Substitutions in a minibinder against HutD from Pectinatus

The binder covered a surface of Pectinatus HutD made largely of strands, together with neighboring loops and a little helix. The binding outcomes described here all came from computation, and none was measured.

Target sequence: MSAKIISAAECPVAEWGGGTTTQLYIWPHNSQYKDRSFKLRLSSATVTTNVSQFTELTGIDRILMSLDNVITLIHNGQETIKLMPFTAHFFDGADKTISYGCCTDFNVMLKHGAYKNAELFTDDSKNFVLETDCDYFIYVVAGKYKIVDGCKELTLCAGKLLHLDGHSASTVISTVESAKIVICKIEW

Starting binder, 66 residues: NGPDPDLERHVPTNEVLIEAIRLVLASHQERRRQRRERGEKGAPEKDAADAAEVAEIVRVLAAQIQ

Predicted starting complex, target first:
């Protein structure tokens, strides 16, 4: 099992006039948001304005989750979604999307057609199996998260992103101490 | 003078806000019409709750117009 810990505090931050966005992960590593050359991008935004608009991203699939407050999304002026905290919302990056409400969020951007499946969820499970050809990203929202992989123990505080690469073989991860976490599972 | 594509998110323009208001109101009217056509039980209560929610959304969007 390959495991990497990424600290949100050390990640690049973009200011956009109504808040900030922290880029937690981008892949391929030499790709950029600006030219849409990524296949996967994970970010967290702090939204301090009541109304904001997402940049339209043709060819990108999006998953959004609020980490604290209820927000409302308006897609193309037709669909109104009341998004409860820790609820995943999948939408087309090409949509004209307006967000209403201040929050901290977690956002997944995926190049359409470059992945088989993607999930974003919270989890209380004691054990889970890392599937081959999947990547798992665990973001600690609050508390201390402790896990065991065989005899190896990992402890992560809030603001840490754990990347587990299951590329070679199935592995079982056991939770020793629970925290408020968000899990992004990407099946390639 | 459109939004900066190098940023992931931005404060909407007045034109975008006005369009959003129009479409939110149109979507409300369509939901109301569909409830009436289907004869849904409790439609007046659902229409009233929907109208209250829509009015709040429109109020917030309109307050952002300069």
């Amino acid at each position: 099992m390959s495991a990497k810990i990424i600290s949100a505090a050390e990640c690049p931050v973009a200011e956009w006039g109504g808040g900030t966005t922290t880029q937690l992960y981008i892949w391929p590593h030499n790709s950029q948001y600006k030219d849409r050359s990524f296949k996967l991008r994970l970010s967290s935004a702090t939204v301090t304005t009541n109304v904001s608009q997402f940049t339209e991203l043709t060819g990108i699939d999006r998953i959004l989750m609020s980490l604290d407050n209820v927000i409302t999304l308006i897609h193309n002026g037709q669909e109104t979604i009341k998004l409860m905290p820790f609820t995943a919302h999948f939408f087309d990056g090409a949509d004209k999307t307006i967000s209403y409400g201040c929050c901290t969020d977690f956002n997944v951007m995926l190049k359409h057609g470059a992945y088989k499946n993607a999930e974003l969820f919270t989890d209380d499970s004691k054990n889970f199996v890392l599937e081959t050809d999947c990547d798992y990203f665990i973001y600690v929202v609050a508390g201390k998260y402790k896990i065991v992989d065989g005899c190896k123990e990992l402890t992560l505080c809030a603001g840490k992103l754990l990347h587990l690469d299951g590329h070679s073989a199935s592995t079982v991860i056991s939770t020793v101490e629970s925290a408020k976490i968000v899990i992004c599972k990407i099946e390639w | 003078n459109g939004p900066d594509p190098d940023l992931e998110r931005h404060v909407p323009t007045n034109e975008v806000l006005i369009e959003a208001i129009r479409l939110v109101l149109a979507s409300h009217q369509e939901r109301r019409r569909q409830r009436r056509e289907r004869g849904e039980k409790g439609a007046p209560e659902k229409d009233a709750a929907d109208a209250a929610e829509v009015a709040e959304i429109v109020r917030v969007l309109a307050a952002q117009i300069q």

The binder's N-terminal loop ran along target Q53 to T55, reaching W16, R41 and D105. Its first helix lay near target I74, G77 and I98, and its second met V51 and Y100. Each trial altered the current lead, initially the starting design, and was compared with it.

Trial 1. The substitution was R to M at position 9, in the binder's loop. The arginine rested against target W16 and F54, hydrogen-bonded to S52 and S99, and formed a salt bridge with D105. The change was computed to be neutral and was not kept. Methionine retained the aromatic contacts and added target V47, so nonpolar packing may have offset the lost polar bonds.

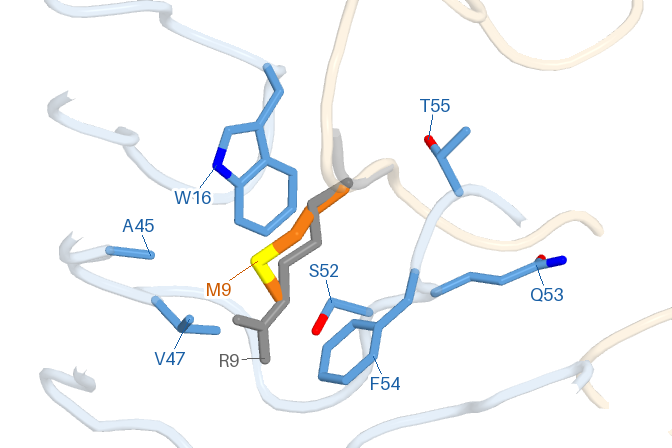
R to M at position 9 near target W16, V47, S52 and F54, with the old side chain gray, the new one orange and target residues blue. Here and below, any dashes link polar atoms that lie close in one sampled model; a bond that most other predictions lack is treated as absent in the text.

Trial 2. In the binder's first helix, L to Q at position 23 replaced a leucine lying against target G77. This was computed to be favorable and became the current lead. Glutamine also touched G77, while elsewhere binder V11 gained target G17 and some loop hydrogen bonds disappeared. An amide may suit the exposed backbone around a glycine, but the contacts did not clearly explain the gain.

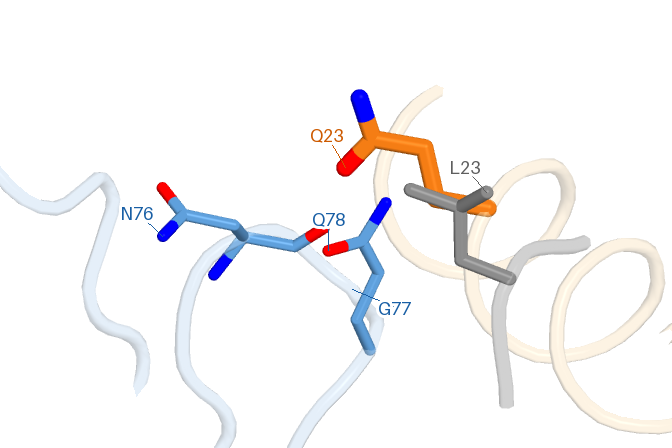
L to Q at position 23, beside target N76, G77 and Q78.

Trial 3. D to E at position 6 was paired with V to A at position 24. The loop aspartate touched target K34, and the first-helix valine only grazed I74 and G77. Together they were computed to be unfavorable and were dropped. Glutamate still met K34, alanine made a backbone hydrogen bond with G77, and binder L61 lost target V51. The helices may have shifted, but neither substitution could be blamed individually.

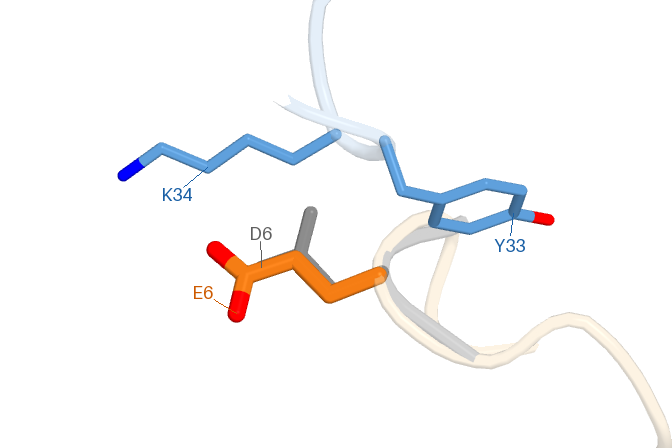
D to E at position 6, with target Y33 and K34.

Trial 4. V to L at position 16 came with G to N at position 42. The first-helix valine touched target Q53, while the loop glycine had no lasting target contact. The pair, computed to be favorable, entered the current lead. Leucine reached target K96 and I98 as well as Q53, asparagine stayed clear of the target, and binder E8 gained target W16. Leucine's longer reach was a plausible cause, though this trial could not separate the substitutions.

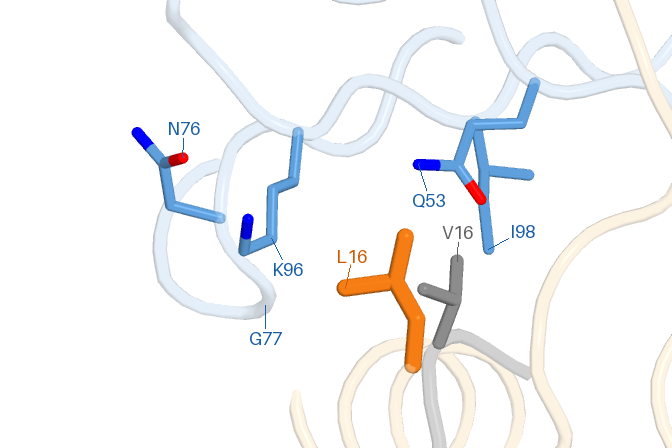
V to L at position 16, near target Q53, K96 and I98.

Trial 5. This trial combined P to I at position 12 with L to A at position 16. The loop proline sat against target V51, S52, Q53 and I98, and the leucine against Q53, K96 and I98. The result was computed to be strongly unfavorable, so both were discarded. Isoleucine preserved proline's contacts, but alanine merely brushed Q53. Lost packing at 16, lost rigidity at 12, or both could have been responsible.

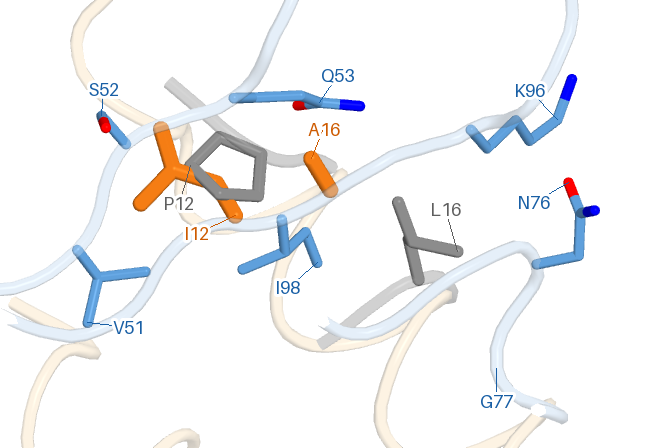
P to I at position 12 and L to A at position 16, with target V51, S52, Q53, K96 and I98.

Trial 6. L to Y at position 61 changed a second-helix residue that touched target V51. It was computed to be strongly unfavorable and was set aside. Tyrosine added target I74, I98 and Y100 and hydrogen-bonded to the backbone of S99 and Y100, while binder E8 lost target W16. The extra contacts did not explain the result; the ring may have been too bulky for the binder to seat well.

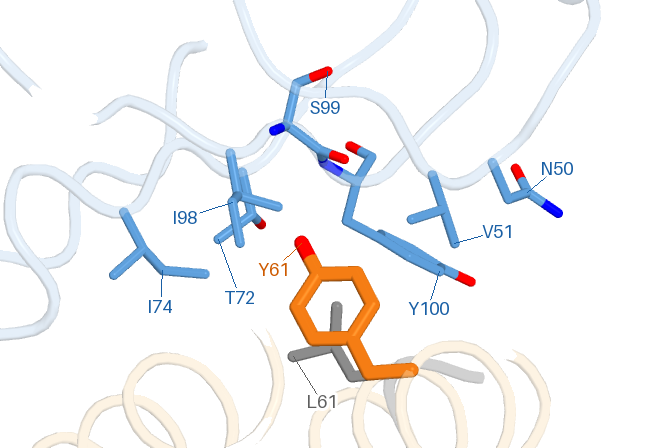
L to Y at position 61, among target V51, I74, I98, S99 and Y100.

Trial 7. Next came A to L at position 20, where the first helix met target I74. Computed to be highly unfavorable, it was not retained. Leucine touched I98 instead of I74, and binder L16 lost target K96. A larger side chain probably disturbed the close approach of this helix.

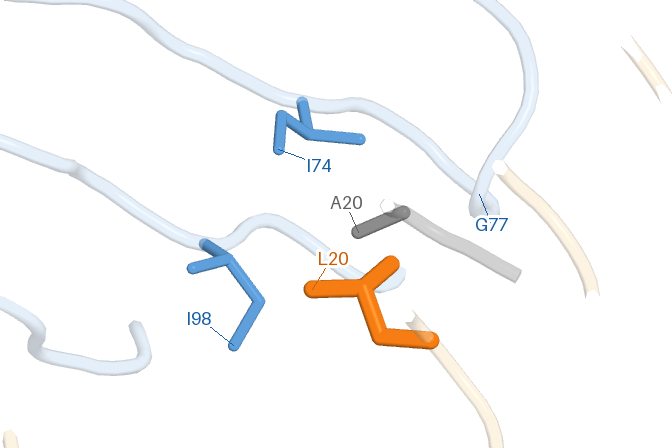
A to L at position 20, with target I74, G77 and I98.

Trial 8. P to T at position 12 replaced the loop proline lying across target V51, S52, Q53 and I98. The substitution was computed to be strongly unfavorable, and proline stayed. Threonine hydrogen-bonded to Q53 and still touched I98, but lost V51 and S52. Proline's ring likely supplied both packing and a backbone restraint that a hydrogen bond could not replace.

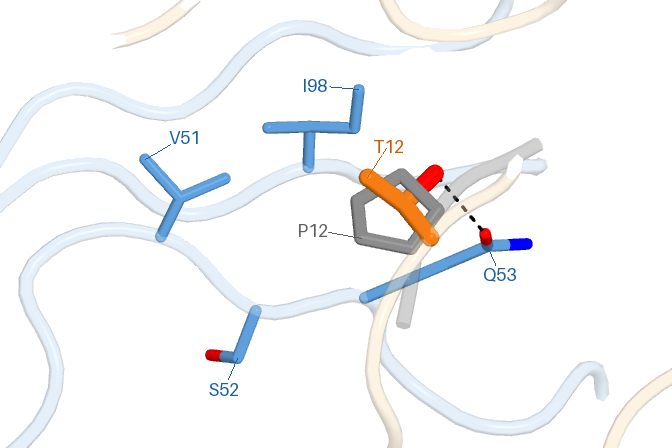
P to T at position 12, against target V51, S52, Q53 and I98.

Trial 9. A to V at position 20 accompanied Q to R at position 23. The alanine touched target I74, and the glutamine by then lay against I74, G77, Q78 and E79 and hydrogen-bonded to T80. This combination was computed to be highly unfavorable and went no further. Valine only skimmed the target, and arginine kept just G77. Crowding at 20 would agree with trial 7, but losing the glutamine could also have mattered.

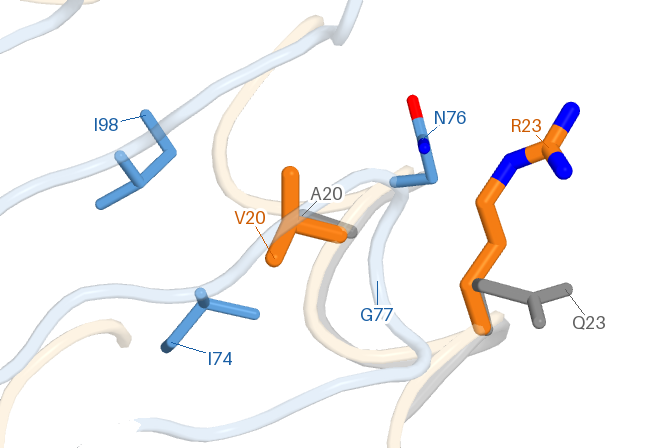
A to V at position 20 and Q to R at position 23, near target I74, G77 and I98.

Trial 10. V to I at position 24 lengthened a first-helix side chain resting on target I74. It was computed to be unfavorable, leaving the current lead unchanged. Isoleucine kept I74 and added G77, but binder E8, R9 and H10 lost packing against target W16, S52 and Q53, respectively. The added bulk may have nudged the binder at the loop's expense.

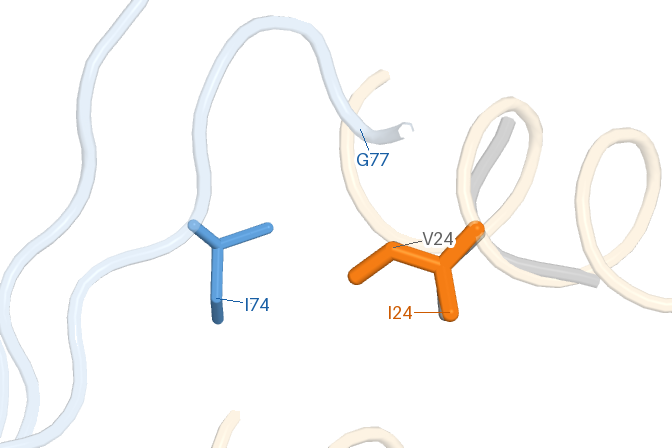
V to I at position 24, beside target I74 and G77.

Trial 11. In the second helix, E to L at position 53 replaced a glutamate that formed a salt bridge with target K82. The effect was computed to be strongly unfavorable, and glutamate was kept. Leucine leaned on target Y100 instead, which apparently could not make up for the missing charge pair.

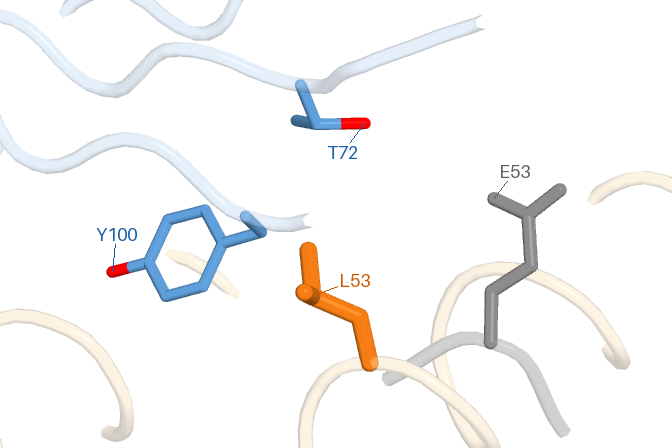
E to L at position 53, with target T72 and Y100.

Trial 12. E to R at position 30 reversed the charge of a first-helix residue with no persistent target contact. The reversal was computed to be favorable and joined the current lead. Arginine made no lasting contact either, so contacts offered no explanation. Longer-range electrostatics or an effect within the binder might have contributed.

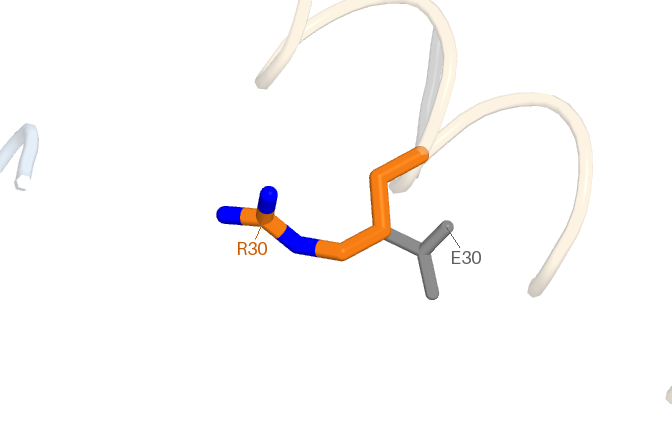
E to R at position 30, with no target residue near enough to be drawn.

Trial 13. L to V at position 16 restored the starting residue in place of the leucine touching target Q53, K96 and I98. This was computed to be strongly unfavorable and was not adopted. Valine reached only Q53, while binder P12 lost target I98 and binder A20 lost target I74. Made alone, the substitution supported leucine as a contributor in trial 4, probably through its reach.

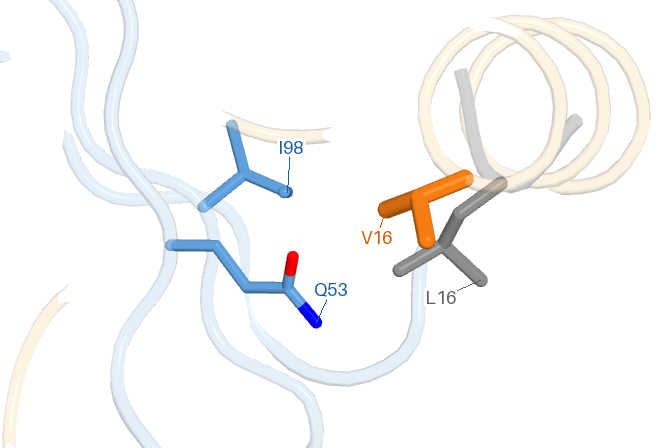
L to V at position 16, near target Q53 and I98.

Trial 14. L to E at position 16 put a charged side chain at the same site against target Q53, K96 and I98. It was computed to be highly unfavorable, so leucine remained. Glutamate hardly met Q53 and formed no salt bridge with K96. The site appeared to need nonpolar bulk extending to I98.

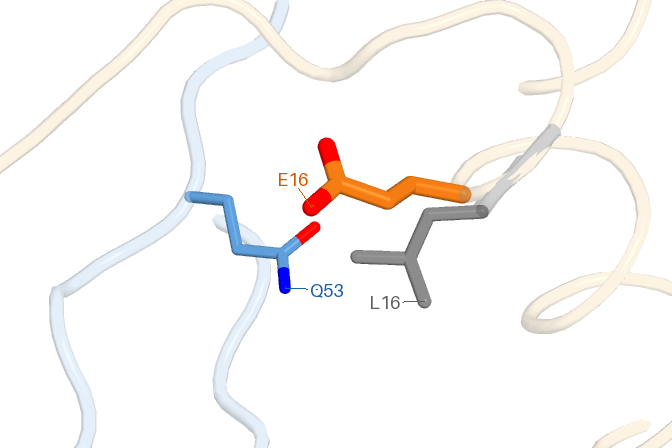
L to E at position 16, beside target Q53.

Trial 15. E to Q at position 19 removed the charge from a first-helix residue that grazed target G77. The outcome was computed to be essentially neutral, and the substitution was not carried forward. Glutamine brushed N76 and G77, and binder Q23 gained a hydrogen bond to target T80. Charge seemed to matter little at this peripheral site.

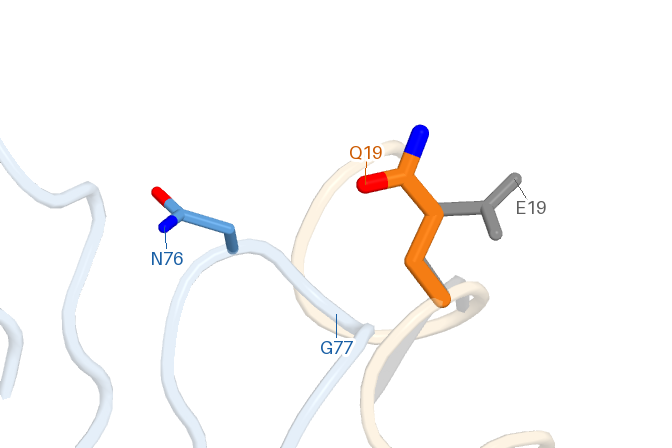
E to Q at position 19, with target N76 and G77.

The best design was the one from trial 12, carrying V to L at position 16, L to Q at position 23, E to R at position 30 and G to N at position 42. It was computed to be far more favorable than the start, with a confidently predicted interface.

Final binder: NGPDPDLERHVPTNELLIEAIRQVLASHQRRRRQRRERGEKNAPEKDAADAAEVAEIVRVLAAQIQ

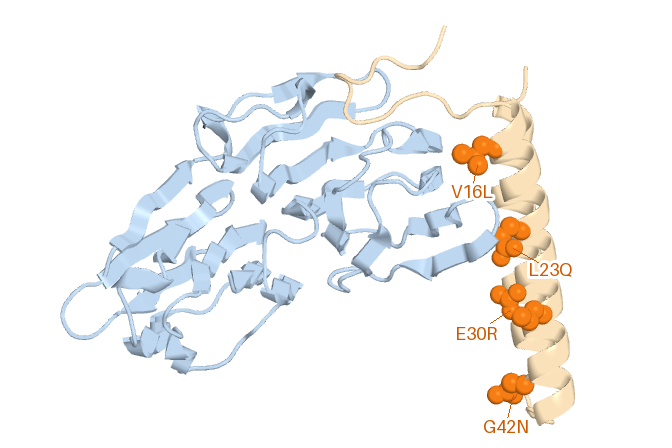
The final complex, with the target pale blue, the binder pale orange and side chains that differ from the start as orange spheres.

The predictions favored a binder anchored by its loop, with the backbone of E8 and H10 paired to target T55 and Q53, E8 bridging to target R41, and proline at 12 covering target V51 to Q53. Position 9 accepted either arginine or methionine against target W16 and F54. Contact between binder E8 and target W16 often vanished in unfavorable trials, though it was not shown to be the cause.

On the helices, the predictions favored leucine at 16 reaching target I98, a small alanine at 20 and valine at 24 against target I74, and glutamine at 23 along target G77 to E79. They also favored glutamate at 53 opposite target K82, leucine at 61 on target V51 and, for unclear reasons, arginine at 30. They argued against shorter or acidic residues at 16, threonine at 12, losing the salt bridge at 53, and added bulk at 20, 24 or 61, even where that bulk made new contacts.